# A minibinder against Lactobacillus johnsonii acylphosphatase

Target acylphosphatase: MKTVTMRVTGLVQGVGFRWTTQMIAQELGITGTVKNNPDGSVSIVAQGDELPLEHFIKKIKASPSVAAHVDHVDLKIIPNTEKFTRFSVVY

Starting binder: SKADRKTDQAVPDYAKLAIFVQDEVKKNGKLSEKIKKDGIKKIKKIQRKVKTLLKIYKADPNADPKYVLIANDLKDDAKALLKFTKAN

In silico complex, binder last:
């Protein structure tokens, strides 16, 4: 089990990014959070097994929403100090 | 509340449709005329539900701010999906 953070920049707010991210995470068994940041970026915390997590990261980089445009993903691996039981859109 | 449950259901309804449209464009390069017409109809149905929900929340001084935010986000998201679907 691994935990990553992703800060996603581009046209990623107001385009269904969070909802489609949440659904893809649920389908892959990924837990964590997604939220809009005030600067227009989106922050994701994703936790799961290595292979499903790599699939999730690939889907985010390729954009989970057709109306969205992902310009850059700043990805960091972080310690498993927090355990997530679901994937939530947070505000 | 009844409105909050409808808002909760509208999220996966939107997400399933958005993912389906994305997968069709990825697979085929565009939407077939039939899939495009069906998609537009489904998006407009979501838009009508969200407009009704927003009216209810605007009239309710006790509306949960979380669900008002979700409904407003769905309004913007459905508008963007409709624009994309019509263009492809």
């Amino acid at each position: 089990m691994k935990t990553v953070t992703m800060r996603v920049t581009g046209l990623v707010q107001g385009v269904g990014f969070r909802w489609t991210t949440q659904m893809i995470a649920q389908e892959l068994g990924i837990t964590g959070t997604v939220k809009n940041n005030p600067d227009g970026s989106v922050s994701i915390v994703a936790q799961g097994d290595e292979l499903p997590l790599e699939h999730f990261i690939k889907k985010i980089k390729a954009s989970p929403s057709v109306a969205a445009h992902v310009d850059h993903v700043d990805l960091k691996i972080i310690p498993n100090t927090e355990k997530f039981t679901r994937f939530s859109v947070v505000y | 509340s009844k409105a909050d449950r409808k808002t909760d259901q509208a999220v996966p309804d939107y997400a399933k449709l958005a993912i389906f449209v994305q997968d069709e464009v990825k697979k085929n390069g565009k939407l077939s005329e039939k899939i495009k017409k069906d998609g537009i109809k489904k998006i407009k149905k979501i838009q009508r539900k969200v407009k009704t929900l927003l009216k209810i929340y605007k009239a309710d001084p006790n509306a949960d701010p979380k669900y008002v935010l979700i409904a407003n986000d769905l309004k913007d998201d459905a508008k963007a999906l409709l624009k994309f679907t019509k263009a492809n």

The site includes the target's Gly14–Gly16 loop, a helix bearing Arg18, Trp19 and Met23, a second loop at Ser63–Ala67, and Tyr91. The 88-residue binder faces it with helices 1 and 3. All structures and outcomes here are computed predictions, unsupported by any affinity measurement. Each design is compared with the parent, the best design so far.

## Helix 3 and the target loops

Problem: Binder Asp77 hydrogen-bonds to target Trp19 and the backbone of Val15 and Gly16. What does Asp77Ala do?

Solution: The design ranks higher and becomes the parent. Ala77 rests against target Val15, and binder Gln22 gains backbone hydrogen bonds to target Ser65 and Val66, though some helix 3 contacts with Trp19 and Tyr91 go. Burying aspartate's charge may cost more than its hydrogen bonds repay.

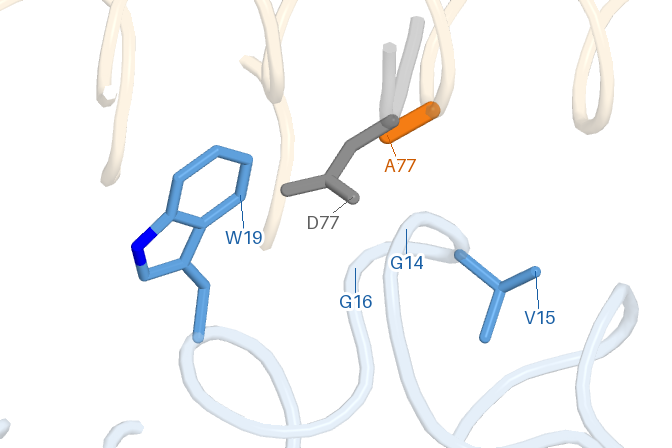
Asp77Ala, with the old side chain gray, the new one orange, and target Gly14, Val15, Gly16 and Trp19 blue. The close-ups each come from a single predicted structure, whose polar contacts are dashed; only those that persist from model to model count as bonds in the text.

Problem: Binder Leu81 only grazes target Val66. How does Leu81Arg fare?

Solution: It ranks far lower, with no reliable bound structure. A long, charged side chain probably fits badly beside this nonpolar part of the loop.

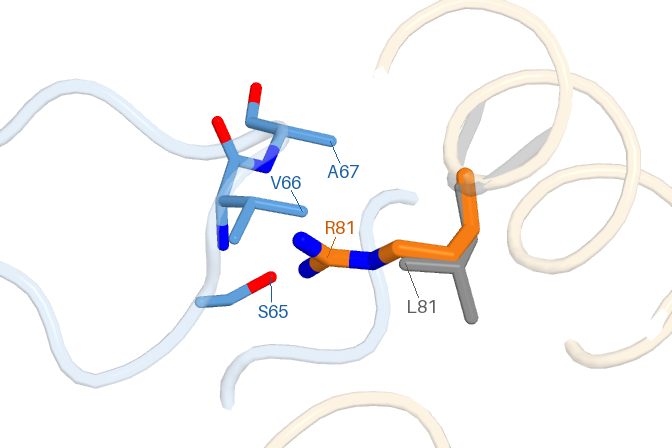
Leu81Arg overlaid on the parent's pose, near target Ser65, Val66 and Ala67.

Problem: Binder Phe84 lies against target Val66. What follows from Phe84Leu?

Solution: The design is predicted to bind far more tightly and becomes the parent. Leu84 touches target Val66 and Ala67, and binder Val21 reaches Val66. Binder Gln22 meets target Pro64 and trades its Ser65 hydrogen bond for one to Ala62. The smaller leucine may let both helices settle around the loop.

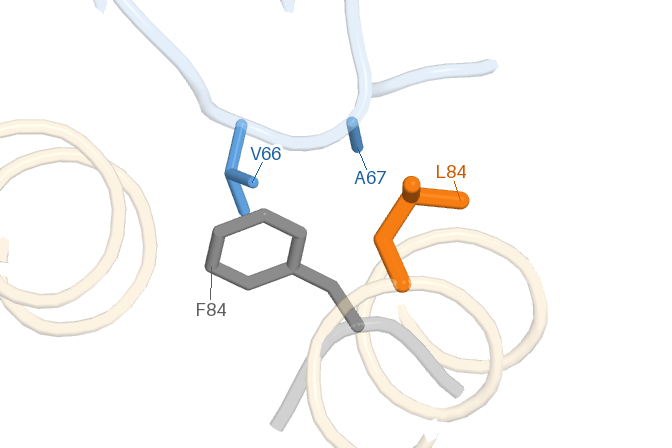
Phe84Leu beside target Val66 and Ala67.

## The Trp19 patch and its surroundings

Problem: Tyr14, on binder helix 1, covers target Gly16 and Trp19 and hydrogen-bonds to the Val15 backbone. What happens with Tyr14Asn?

Solution: This is a far poorer predicted binder, with no dependable placement on the target. Asparagine is probably too short to replace the ring's packing and the hydroxyl's reach.

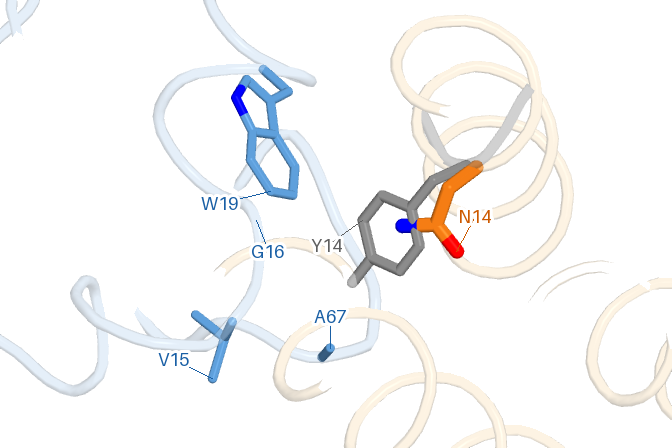
Tyr14Asn overlaid on the parent's pose, with target Val15, Gly16, Trp19 and Ala67.

Problem: On binder helix 3, Asp73 forms a salt bridge with target Arg18 and touches Trp19, while Ala80 brushes target Val15 and Ala67. What do Asp73Asn and Ala80Phe do together?

Solution: The design ranks far lower and yields no convincing complex. Lost charge pairing, crowding by phenylalanine, or both could be responsible.

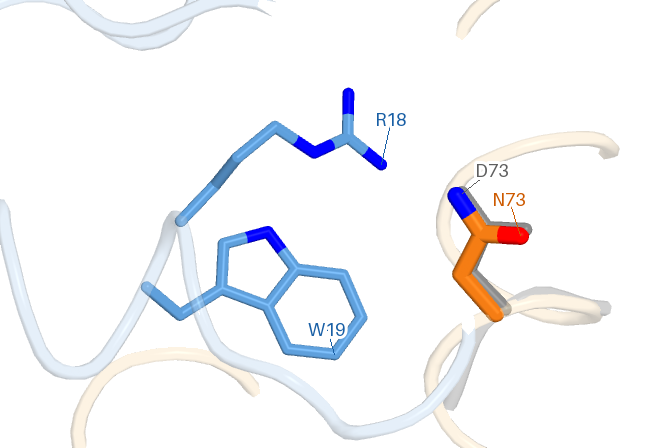
Asp73Asn overlaid on the parent's pose, beside target Arg18 and Trp19.

Problem: Ile43, on binder helix 2, has no persistent target contact. What does Ile43Val do?

Solution: The ranking is about the same, so the parent stays. Valine also sits away from the target.

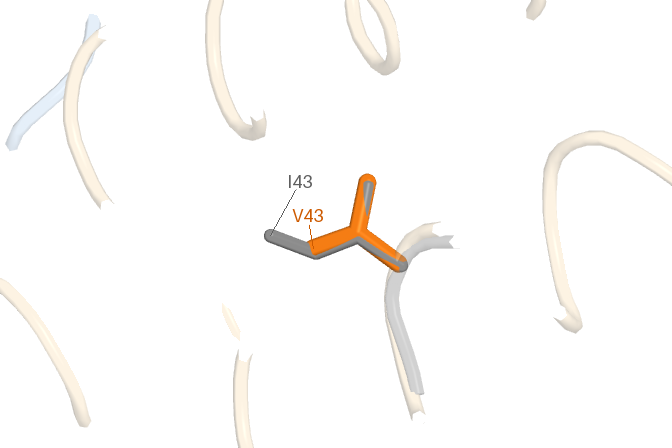
Ile43Val, with no target residue near enough to draw.

Problem: Leu74, on binder helix 3, leans on target Trp19. How does Leu74Met compare?

Solution: It ranks about level and is not kept. Methionine touches the same ring, suggesting that either nonpolar side chain serves.

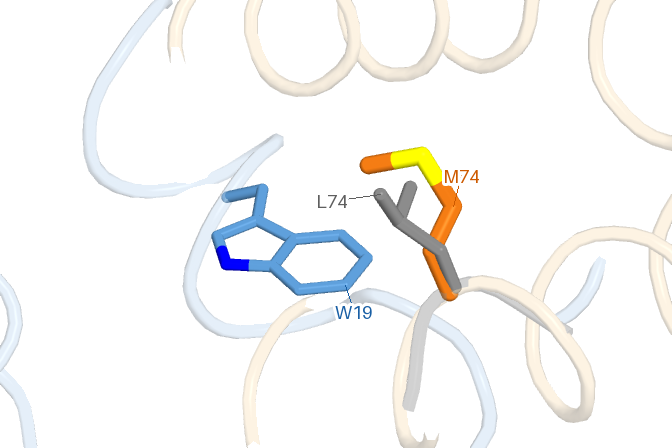
Leu74Met beside target Trp19.

Problem: Binder Val11, on helix 1, contacts target Trp19, and binder Asp76, on helix 3, skims target Gly14. What comes of Val11Leu with Asp76Asn?

Solution: Predicted binding is essentially unchanged, and neither mutation is kept. Both new residues make the old contacts, so these positions seem to tolerate conservative changes.

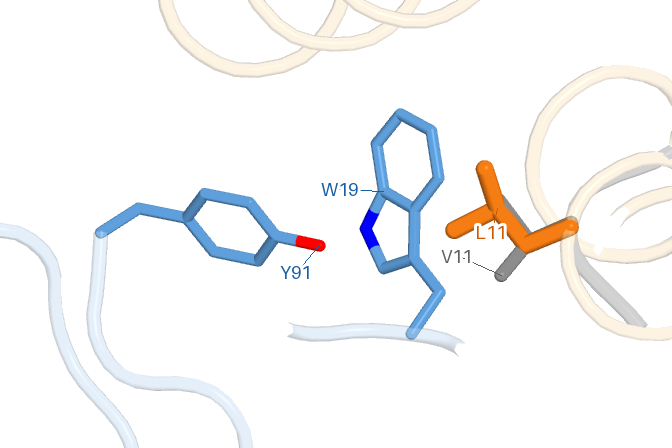
Val11Leu with target Trp19 and Tyr91.

Problem: What if Val11Ala instead shortens that binder side chain against target Trp19?

Solution: The design is predicted to bind more weakly. Ala11 still touches Trp19, but probably covers less of the ring than valine or leucine.

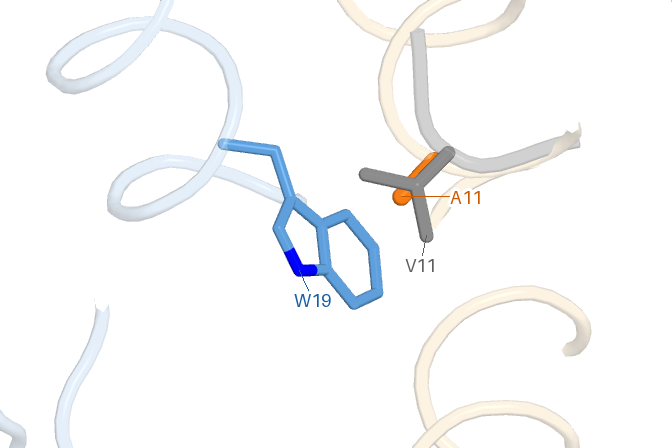
Val11Ala beside target Trp19.

## The rim of the interface

Problem: Ala87, at the end of binder helix 3, makes no lasting target contact. What does Ala87Lys do?

Solution: It ranks much like the parent, which stays. Lysine finds no steady partner on the target either.

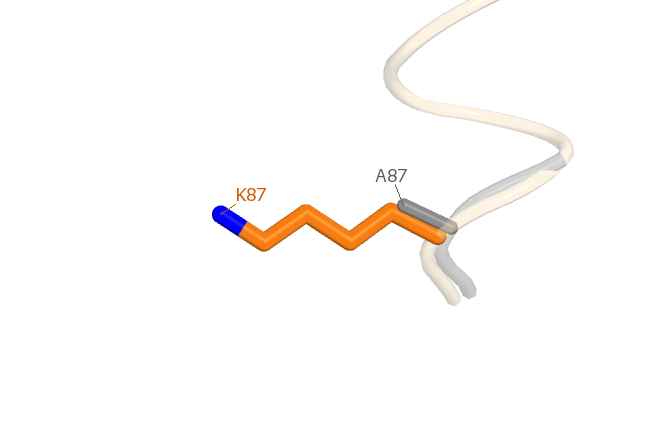
Ala87Lys, with no target residue close enough to show.

Problem: On binder helix 1, Val21 touches target Val66, and Asp23 forms a salt bridge with target Lys59. How do Val21Met and Asp23Pro fare together?

Solution: They give a poorer predicted binder. Met21 still touches target Val66, which binder Ala18 and Val25 now also reach, but the salt bridge is lost, as is binder Gln22's contact with target Pro64. Proline may also strain the helix, though neither mutation is tested alone.

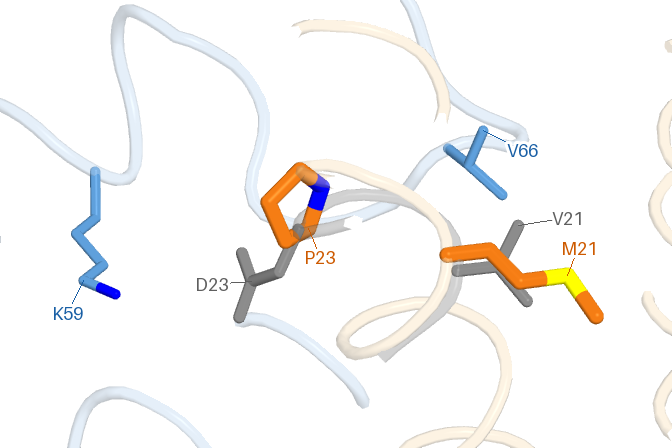
Val21Met and Asp23Pro with target Lys59 and Val66.

Problem: Lys16, on binder helix 1, lies along target Met23. What is the effect of Lys16Arg?

Solution: The ranking hardly moves, and the parent stays. Arginine keeps the contact, probably because both side chains offer a nonpolar stem.

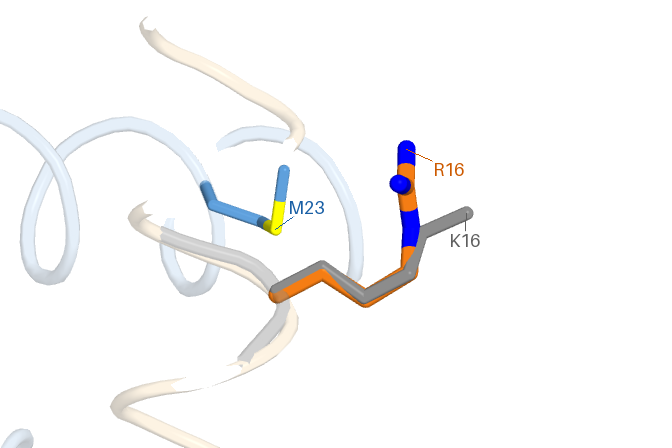
Lys16Arg beside target Met23.

## Opposite the Val15 loop

Problem: Binder Ala77 sits against target Val15. What does Ala77Arg do?

Solution: The design ranks far lower, and its bound arrangement is uncertain. Alanine outranks both aspartate and arginine here, suggesting a tight space that disfavors bulk and charge.

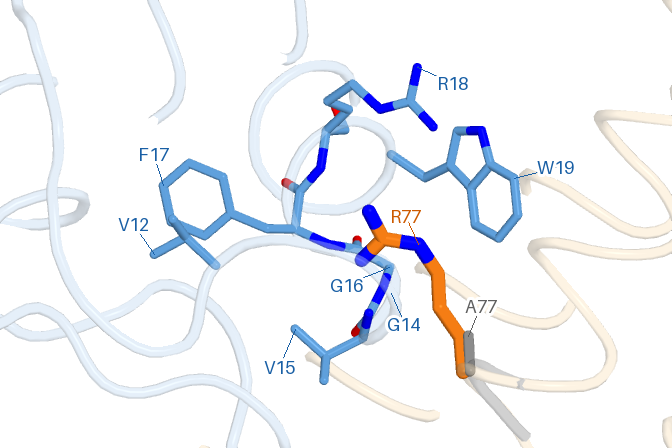
Ala77Arg overlaid on the parent's pose, with target Val12 and Gly14 through Trp19.

Problem: Binder Ala80 makes only light contact with target Val15 and Ala67. What follows from Ala80Gly?

Solution: The design is predicted to bind far more weakly. Gly80 has no stable target contact, and binder Gln22 loses target Pro64. Such small contact changes hardly explain the drop, so glycine may also loosen helix 3.

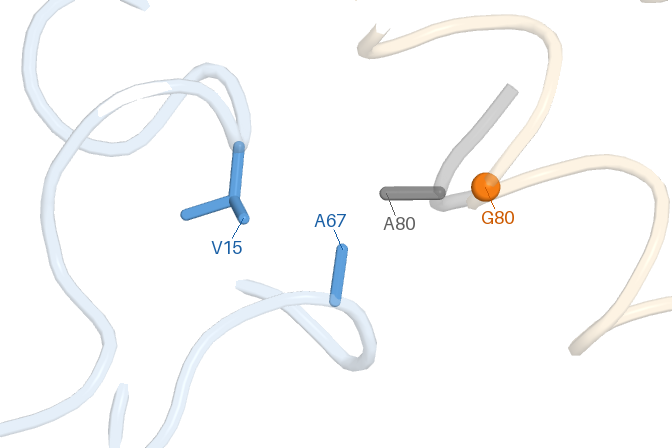
Ala80Gly with target Val15 and Ala67.

## Helix 1, from the Val66 loop to Met23

Problem: Binder Val25 has no consistent target contact. How does Val25Met fare?

Solution: It ranks lower. Met25 grazes target Val66, while binder Gln22 loses its contact with target Pro64. The longer side chain may disturb Gln22's fit one turn away.

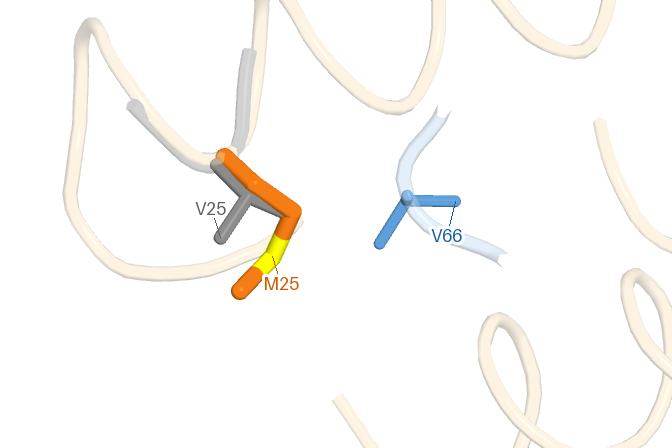
Val25Met beside target Val66.

Problem: Binder Ala15 nestles against target Trp19, Thr20 and Met23. Binder Gln22 lies along target Pro64–Val66 and hydrogen-bonds to the backbone of Ala62, Ser63 and Val66. What do Ala15Met and Gln22Met do together?

Solution: The result is a far poorer predicted binder. Met22 touches target Ser65 and Val66 without the hydrogen bonds. Met15 keeps alanine's partners, but binder Tyr14, Lys16 and Ile19 lose contacts. Both lost polar anchoring and crowding are plausible causes.

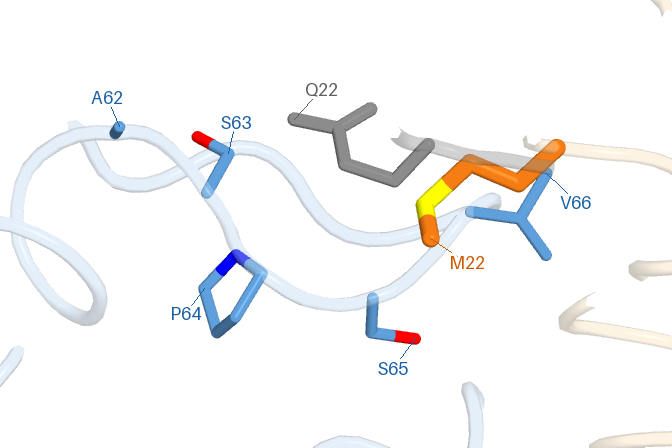
Gln22Met against target Ala62 through Val66.

Problem: Binder Pro12 brushes target Met23, and binder Val21 rests on target Val66. What comes of Pro12Lys with Val21Leu?

Solution: The design is a better predicted binder and becomes the parent. Both new residues keep the old contacts. Binder Ala18 gains a backbone-to-backbone hydrogen bond with target Val66, while binder Leu84 loses touch with Val66. Removing proline may steady helix 1, or leucine may fit better; their effects cannot be separated.

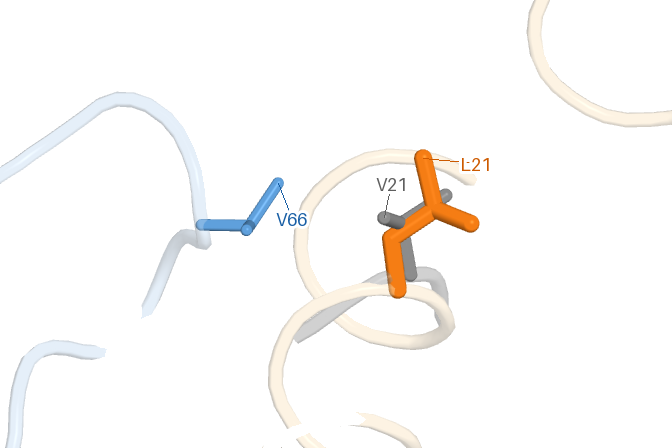
Val21Leu beside target Val66.

Problem: Binder Ala15 contacts target Trp19, Thr20 and Met23, while binder Ala80 skims target Gly14, Val15 and Ala67. What happens with Ala15Met and Ala80Tyr?

Solution: The design ranks far lower. Tyr80 presses on target Leu11, Val15 and Ala67, but Met15 loses target Thr20, and binder Lys16, Ala18 and Ile19 also lose contacts. Bulk at either position may push the binder out of place.

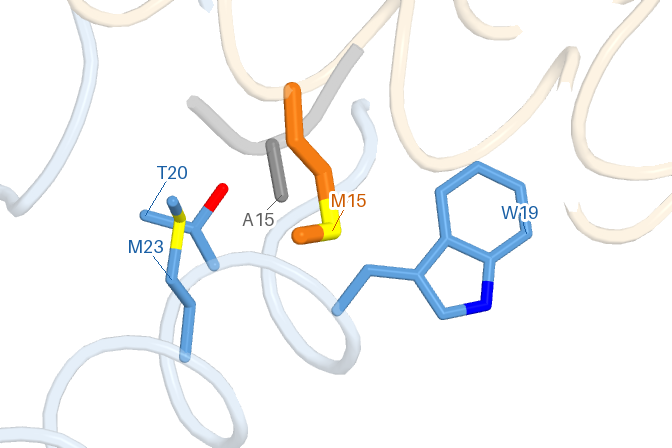
Ala15Met with target Trp19, Thr20 and Met23.

## The whole interface

The best design carries Pro12Lys, Val21Leu, Asp77Ala and Phe84Leu. It ranks far higher than the start, and its interface is modelled with confidence.

Best design: SKADRKTDQAVKDYAKLAIFLQDEVKKNGKLSEKIKKDGIKKIKKIQRKVKTLLKIYKADPNADPKYVLIANDLKDAAKALLKLTKAN

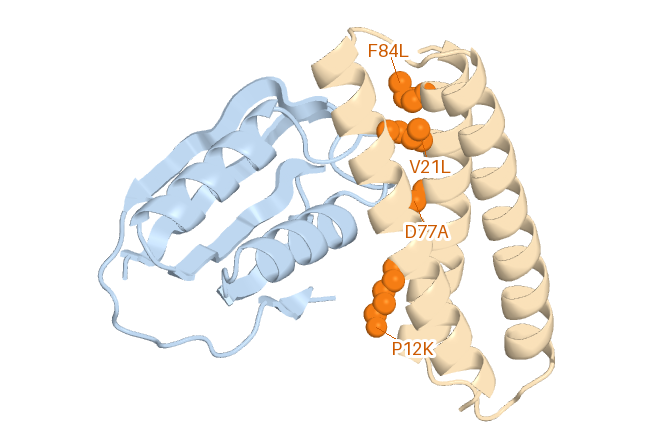
The final complex, with the target pale blue, the binder pale orange and side chains changed from the start as orange spheres.

The predictions favor nonpolar cover for target Trp19: tyrosine at binder position 14, valine or leucine at 11, and leucine or methionine at 74. Binder Ala15, Ile19 and lysine or arginine at 16 meet target Met23. Against target Val66 and Ala67, the favored design places leucines at 21, 81 and 84, with leucine much preferred to phenylalanine at 84.

It also keeps binder Gln22 hydrogen-bonded to the target backbone, and binder Asp73 and Asp23 paired with target Arg18 and Lys59, respectively. Support for these polar residues comes only from paired mutations.

Opposite the target's Val15 loop, the predictions favor alanine at binder positions 77 and 80. They disfavor charge at 77, arginine at 81, glycine at 80, asparagine at 14, alanine at 11 and methionine at 25. Less directly, they argue against bulk at 15 or 80 and proline within helix 1.